Side-chain changes in a nanobody designed against a plant lipid-transfer protein

A lone aspartate is the only acidic residue at a largely helical site on the target, a non-specific lipid-transfer protein from flowering plants (Mesangiospermae). The binder is a nanobody directed at this site. All structures and binding effects described here come from computation, and none is measured in the laboratory.

Target sequence: MARSAALFAILFAFAWSAAPYAEGAITCGAVDSKIGPCVSYVMGKGPLPAGCCSGIRSLNSMAKSTPDRQQACNCLKSAAAKLPGLKVPLAAGLPGKCGVSLPYSISTSINCATVH

Starting binder sequence: EVQLLESGGGLVQPGGSLRLSCAASGRTFDINAMGWFRQAPGKGREFVATIIWFLGRTYYGDSVKGRFTISRDNSKNTAYLQMNSLRAEDTAVYYCAALDKDYGGDIGGGDYAYWGQGTQVTVSS

Predicted structure:
């Protein structure tokens, strides 16, 4: 059952292929594209663009299962690690500013395995 | 609106190198990511590479990892694809594509908002 194309994540004996990845699985490329408009804001370098909030809403709606939310968390943690000047309070406040409830805080230190 | 113009395609021998450019014009502050797809004769369009414009993180299709490098020059609103160790199976029309600021879809999917007209790359002895 393992593979794809990304894989396969789709179930198994079907005509589809996936798992290390199922087709419904979140990729860090998708996460990056959704949060990218937020980067200048969380770095303290500009105002909050409308695309940032729409991206966060889209990410929240696509992360439907516990594995999806854990994967999105890991992708966000990895992206935050690439931003050495990140202003943690600005990143942590984004869900509230965008009217979205996330099951975790956005930081480099969160344990994404605890996200449900 | 964003317009994309590819250049740098051509004929090259196997093992050779080529550098594609994609210059963006128009509302370029709306660009979220830029990248390349390619289409060989009789085949579907294949993801090649994308760079997330503001994060700088890069993504590659499995068939080109280790051989191709995507980069950007912010001052020229231009993305570059350095293609090394070229093979006959790299022969294709290469299309530049861009995600706009409000789109958050799959990087490897084909639903990019803007597309160039394509540039031919031919790898032949």
């Amino acid at each position: 059952m393992a593979r794809s194309a990304a894989l396969f994540a789709i179930l198994f004996a079907f005509a589809w292929s996936a798992a290390p990845y199922a087709e419904g699985a979140i990729t860090c490329g998708a996460v990056d594209s959704k949060i990218g408009p937020c980067v200048s804001y969380v770095m303290g370098k500009g105002p909050l663009p409308a695309g940032c909030c729409s991206g966060i809403r889209s990410l929240n709606s696509m992360a439907k299962s516990t594995p999806d939310r854990q994967q999105a968390c890991n992708c966000l943690k990895s992206a935050a690690a690439k931003l050495p000047g990140l202003k943690v309070p600005l990143a942590a406040g984004l869900p509230g500013k965008c009217g979205v409830s996330l099951p975790y805080s956005i930081s480099t230190s969160i344990n994404c395995a605890t996200v449900h | 609106e964003v317009q994309l113009l590819e250049s740098g395609g051509g004929l090259v021998q196997p093992g050779g190198s080529l550098r594609l450019s994609c210059a963006a014009s128009g509302r370029t502050f709306d660009i979220n990511a830029m990248g390349w797809f390619r289409q060989a004769p009789g085949k579907g369009r294949e993801f090649v590479a994308t760079i997330i414009w503001f994060l700088g993180r890069t993504y590659y299709g499995d068939s080109v990892k280790g051989r191709f490098t995507i980069s950007r020059d912010n001052s020229k609103n231009t993305a570059y694809l350095q293609m090394n160790s070229l093979r006959a199976e790299d022969t294709a029309v290469y299309y530049c594509a861009a995600l706009d600021k409000d789109y958050g879809g799959d990087i490897g999917g084909g639903d990019y908002a803007y597309w160039g007209q394509g540039t031919q790359v031919t790898v032949s002895s």

Numbering runs sequentially along each chain and follows no antibody scheme. In the starting design, binder CDR2 residues I52, L55, R57 and Y59 surround the aspartate, target D32, while CDR1 reaches target S33 and CDR3 lies along target G29, S33 and K34. Each trial modifies the current lead, the best design so far, and is compared with it.

Trial 1. The change is L to Y at position 99 in CDR3, where the leucine only grazes target S33. The predicted interaction loses strength against the starting design, which remains the current lead. The variant cannot be placed reliably on the target. So slight a contact does not explain the loss, though the larger ring may disturb the loop.

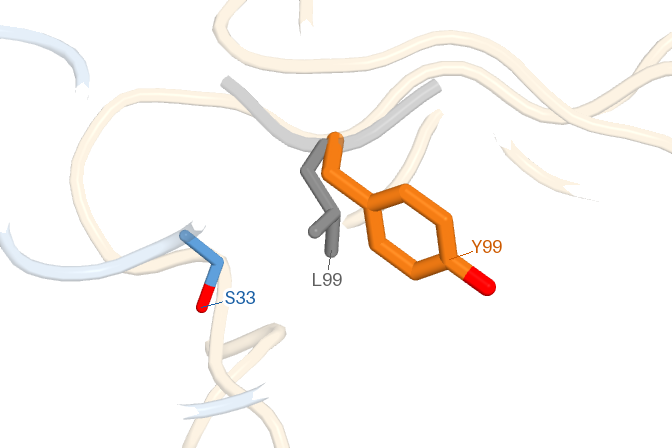
L to Y at binder position 99 near target S33, with the variant laid onto the earlier pose (old side chain gray, new one orange, target residues blue). Dashes in these pictures mark polar contacts in a single prediction; the description keeps to bonds found in a majority of the models.

Trial 2. The change is G to S at position 104 in CDR3, whose backbone hydrogen-bonds to target K34. The variant is predicted to behave as a binder equivalent to the current lead and is not kept. Its pose is uncertain, but a contact made through the backbone could plausibly tolerate a small side chain.

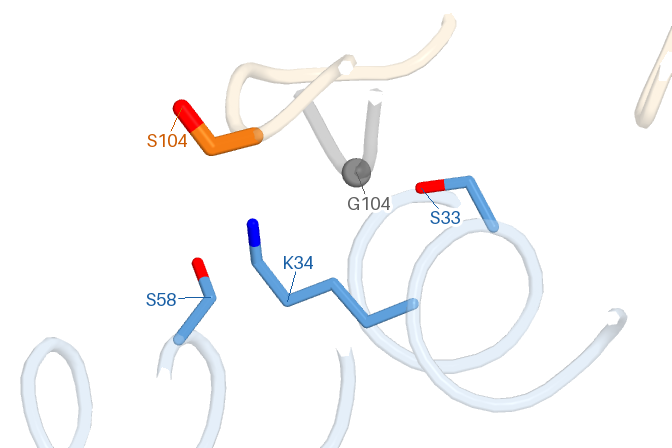
G to S at binder position 104, laid onto the earlier pose, with target S33, K34 and S58.

Trial 3. The change is L to V at position 55 in CDR2, where the leucine rests against target D32 and L83. It hurts computed binding and is dropped. No dependable pose emerges. Valine is shorter and branches closer to the backbone, so it may fall short of the nonpolar surface that leucine reaches.

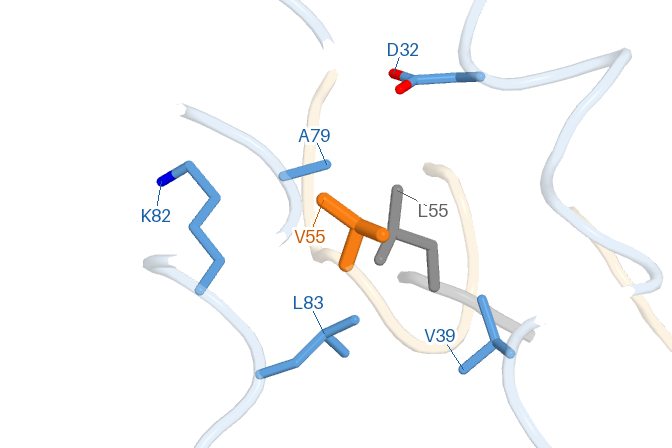
L to V at binder position 55, with target D32, A79, K82 and L83.

Trial 4. Three changes come together: F to L at position 54 in CDR2, and G to A at position 104 and G to F at position 108 in CDR3. Beforehand, binder F54 touches target V39, G104 bonds to target K34, and G108 has no stable contact. The variant is predicted to outperform the current lead and replaces it. Binder L54 meets target V39 and S40, A104 keeps its backbone bond and also packs against target K34, and F108 covers target G29. Binder K101 additionally reaches target P37. The broader packing probably helps, since a helical glycine such as target G29 leaves room for a ring, but no single change can be credited.

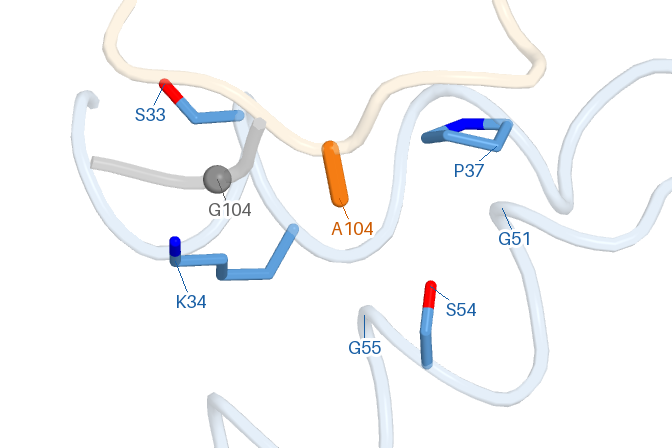
G to A at binder position 104, with target S33, K34, P37 and G51.

Trial 5. The changes, all in CDR2, are L to W at position 54, R to Y at position 57 and Y to S at position 59. Binder L54 touches target V39 and S40. Binder R57 forms a salt bridge with target D32, hydrogen-bonds to S78 and the C75 backbone, and lies against A79 and K82. Binder Y59 covers target C28, G29 and D32, hydrogen-bonding to D32 and the C28 backbone. Predicted affinity goes down sharply, and the set is discarded. No reliable pose results. Dismantling the polar network around target D32 is a plausible cause, although the changes are not separated here.

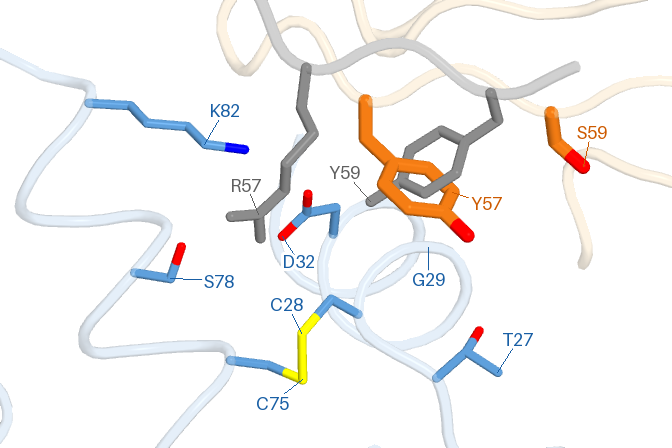
R to Y at binder position 57 and Y to S at 59, with target C28, D32, C75 and S78.

Trial 6. The change is Y to T at position 59, replacing the ring that spans target C28, G29 and D32. What it produces is weaker predicted binding, so the tyrosine stays. The variant's placement is unresolved. Threonine retains a hydroxyl, but probably cannot carry it far enough to reach the same partners or replace the ring's flat surface.

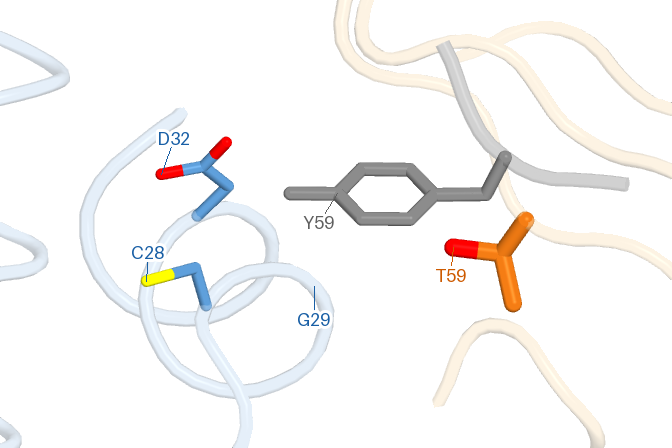
Y to T at binder position 59, with target C28, G29 and D32.

Trial 7. The change is D to A at position 106 in CDR3, where the aspartate just brushes target S33. The modelled interaction loses strength against the current lead, which stands. There is no trustworthy pose, and the old contact does not explain the result. The carboxylate may help shape the loop.

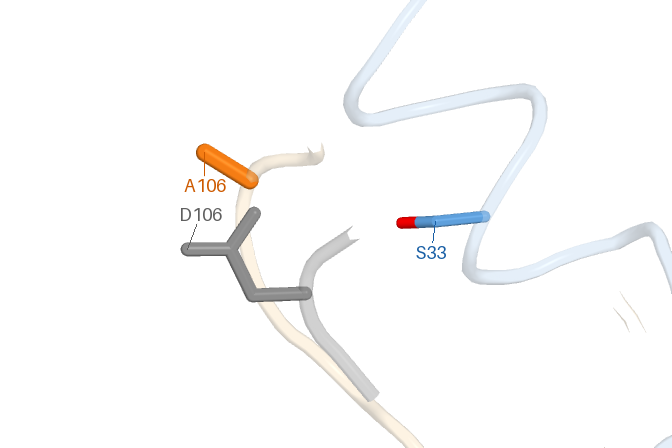
D to A at binder position 106, with target S33.

Trial 8. The change is A to Q at position 104, where the alanine touches target K34 and bonds to it through the backbone. The variant is predicted to bind about as well as the current lead, and alanine is retained. Glutamine lies against target K34, P37 and G55 but lacks the hydrogen bond, so the gain and loss may cancel.

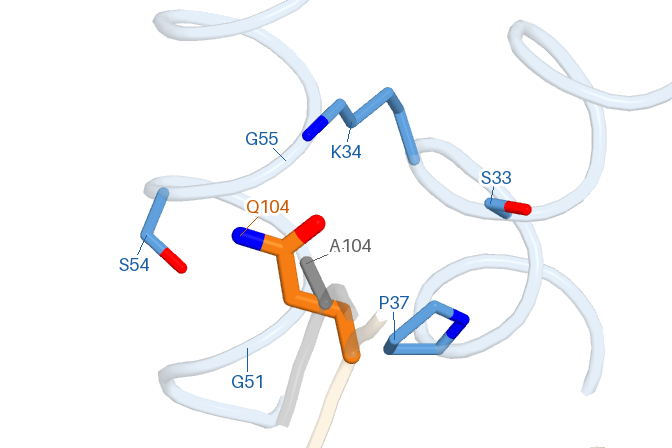
A to Q at binder position 104, with target K34, P37 and G55.

Trial 9. The change is G to D at position 110, a CDR3 position with no persistent target contact. It helps computed binding, and the variant becomes the current lead. The aspartate makes no persistent contact either. Elsewhere, binder K101 gains a backbone-to-backbone hydrogen bond with target G51, while binder G105 loses its bond to target S33. The benefit is presumably indirect, through loop conformation or attraction to a positively charged target.

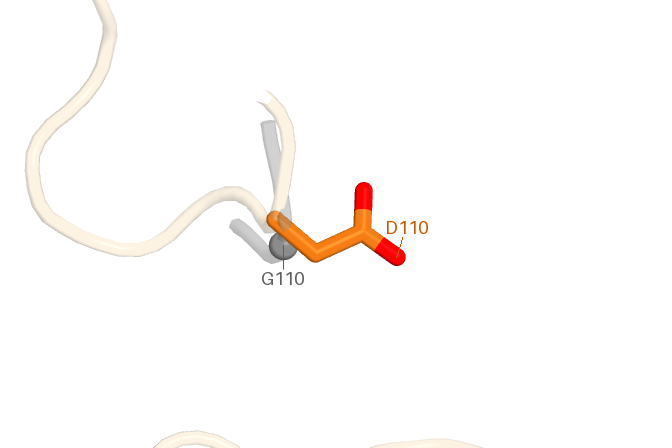
G to D at binder position 110, with no target residue close enough to be drawn.

Trial 10. The change is R to K at position 57, where the arginine pairs with target D32, bonds to S78 and the C75 backbone, and touches A79. The variant is predicted to underperform the current lead by a wide margin and is dropped. Lysine keeps the salt bridge and packs against target D32 and K82, but the bonds to C75 and S78 disappear and neighboring contacts rearrange. Charge alone appears insufficient: arginine's branched guanidinium group can engage several partners at once.

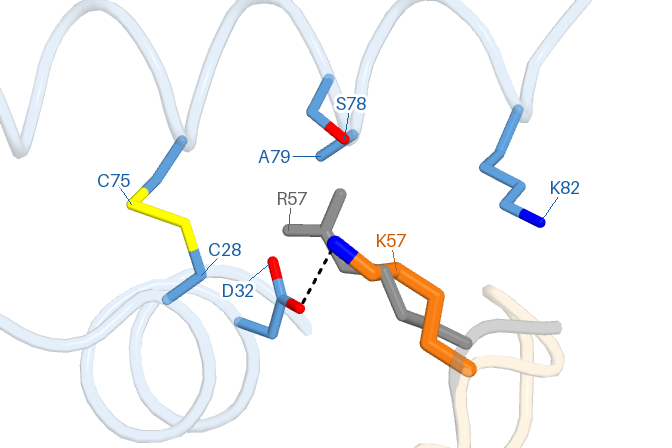
R to K at binder position 57, with target D32, C75, S78 and K82.

Trial 11. The change is L to W at position 54, now alone, replacing the leucine beside target V39 and S40. Predicted affinity falls steeply, so leucine stays. Tryptophan touches target D32, I35, G36, V39, A79 and L83, but the pose shifts. Despite new hydrogen bonds elsewhere, binder L55 loses target L83 and binder R57 loses its bond to target C75. The bulky ring seems to gain its contacts at its neighbors' expense.

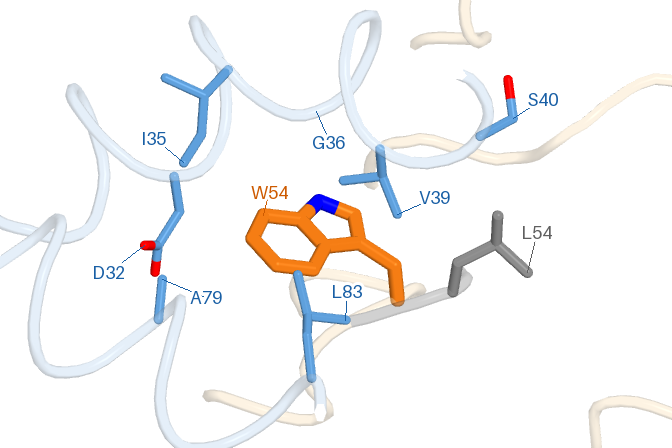
L to W at binder position 54, with target I35, G36, V39, A79 and L83.

Trial 12. The changes are L to M at position 54, A to M at position 104 and I to V at position 107. In the current lead, L54 touches target V39 and S40, A104 touches target G51, and I107 lies against target G29 and S33, with a backbone bond to the latter. What the set produces is much weaker predicted binding, and it is discarded. Binder M54 keeps only target V39, V107 keeps only target G29, and M104 bonds to target K34 and reaches S54 and S58. Binder K101 loses target S40, P49 and G51. These losses may outweigh the bonds gained elsewhere, but cannot be assigned to one change.

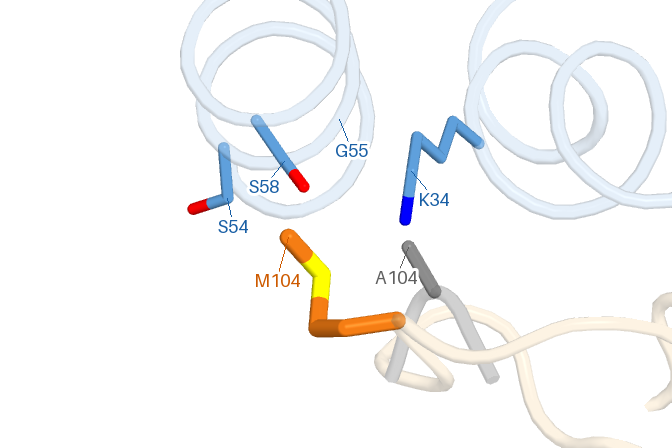
A to M at binder position 104, with the old binder laid onto the new pose and target K34, S54, G55 and S58.

Trial 13. The changes are I to P at position 52, L to W at position 55 and I to V at position 107. Binder I52 touches target D32, L55 sits against target A79, K82 and L83, and I107 meets target G29 and S33. The predicted interaction loses much of its strength, and the current lead stands. Without a credible pose, the cause is open: proline could distort CDR2, tryptophan could crowd the interface, and valine shortens a packing side chain.

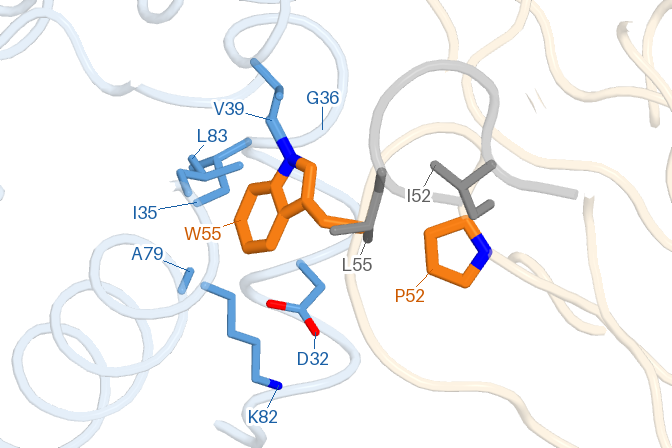
L to W at binder position 55 and I to P at 52, with target D32, A79, K82 and L83.

Trial 14. The changes are I to R at position 52, L to K at position 54 and L to I at position 55. Together, the old residues cover target D32, V39, S40, A79, K82 and L83. The variant is predicted to be a severely compromised binder and is not kept. It has no well-defined pose. Burying new charges where nonpolar side chains sat may be costly even near target D32, though the isoleucine could also contribute.

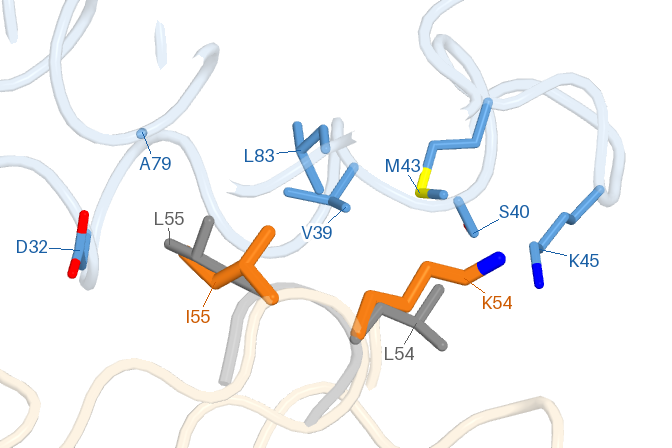
L to I at binder position 55 and L to K at 54, laid onto the earlier pose, with target V39, S40, M43 and L83.

Trial 15. The change is D to E at position 106, lengthening a side chain in marginal contact with target S33. It greatly hurts computed binding and is dropped. Glutamate reaches target A30 and the pose shifts. Binder K101 loses target P49 and G51, and binder I107 loses its bond to target S33. Since alanine also fares worse, aspartate's particular geometry, beyond its charge, may support CDR3.

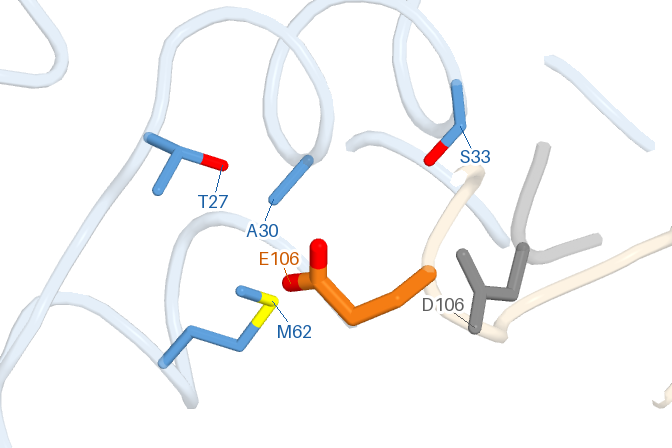
D to E at binder position 106, with target T27, A30, S33 and M62.

Trial 16. The change is K to I at position 101 in CDR3. The lysine lies along target P37 and P49, hydrogen-bonds to S40, and pairs backbones with G51. The variant is predicted to underperform the current lead, so lysine stays. Isoleucine preserves the packing against the prolines but loses the hydrogen bonds, suggesting that nonpolar contact alone is insufficient here.

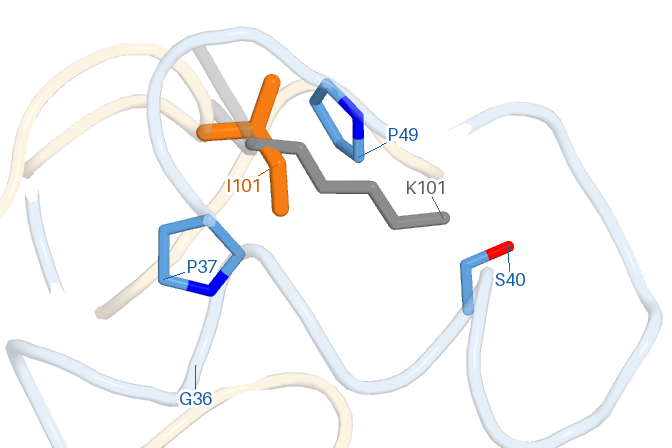
K to I at binder position 101, with target P37, S40 and P49.

Trial 17. The change is N to Y at position 32 in the binder's CDR1, where the asparagine now rests against target G36 and P37. Predicted affinity goes up, and the variant becomes the current lead. Tyrosine keeps those contacts and hydrogen-bonds to the target S33 backbone. Binder L54 also reaches target M43, and the binder G105 backbone bonds to target K34. The ring probably suits the exposed glycine and proline surface while offering a polar tip.

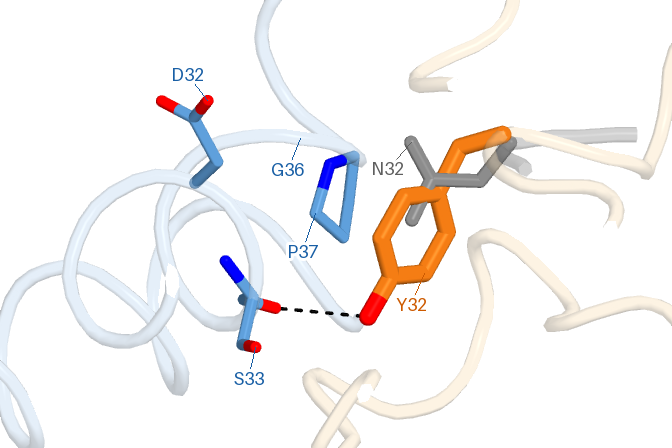
N to Y at binder position 32, with target S33, G36 and P37.

Trial 18. The changes are Y to L at position 32, A to G at position 104 and F to L at position 108. Binder Y32 engages target S33, G36 and P37, A104 engages target K34, and F108 covers target G29. What the set produces is far weaker predicted binding, and it is discarded. Binder L32 touches only target G36, G104 and L108 have no stable contacts, and packing elsewhere thins. Removing the aromatic rings may be responsible, but their effects are not isolated.

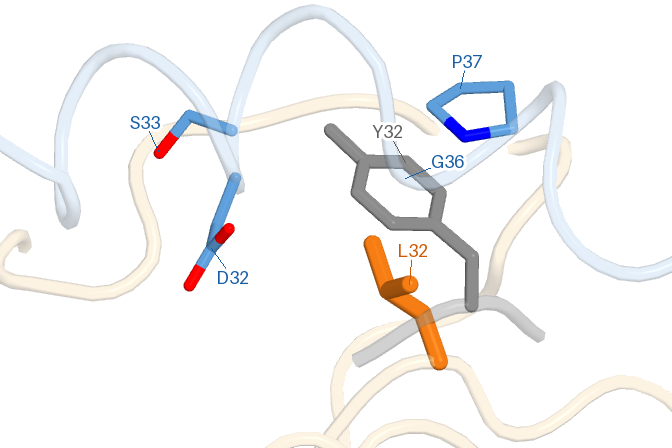
Y to L at binder position 32, with target S33, G36 and P37.

The best design overall comes from trial 17 and is predicted to bind far better than the start, with a confidently modelled interface. It carries N to Y at position 32, F to L at 54, G to A at 104, G to F at 108 and G to D at 110.

Final binder sequence: EVQLLESGGGLVQPGGSLRLSCAASGRTFDIYAMGWFRQAPGKGREFVATIIWLLGRTYYGDSVKGRFTISRDNSKNTAYLQMNSLRAEDTAVYYCAALDKDYAGDIFGDDYAYWGQGTQVTVSS

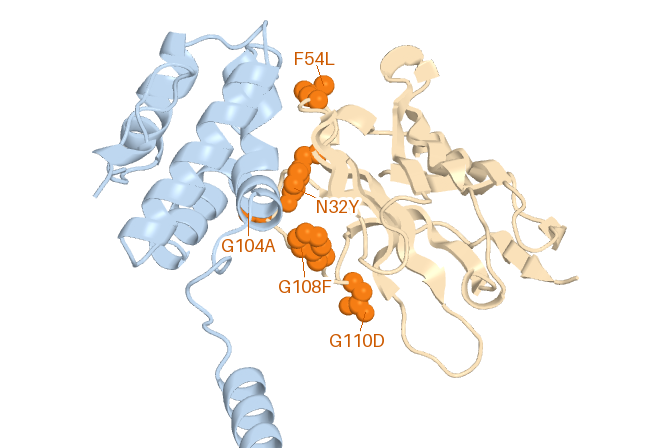
The whole final complex, with the target pale blue, the binder pale orange and side chains that differ from the start as orange spheres.

Against this target, the predictions favor a binder that surrounds target D32 with long hydrogen-bonding side chains: arginine at position 57 and tyrosine at 59. Beside them, medium-sized aliphatic binder residues I52, L54 and L55 supply packing that extends to target V39, M43 and L83. Tyrosine is favored at binder position 32, over target G36 and P37, and lysine at 101, where it combines packing with hydrogen bonding. Binder I107 and F108 cover target G29, although neither is tested alone. Aspartates at binder positions 106 and 110 are favored despite little or no direct contact, while position 104 tolerates some variation.

The predictions disfavor shortening binder residue 55 or 59, placing tryptophan at 54 or tyrosine at 99, and removing the polar group at 101 or 106. They also warn against treating like charges as interchangeable, since lysine at 57 and glutamate at 106 each bring a large loss in predicted binding.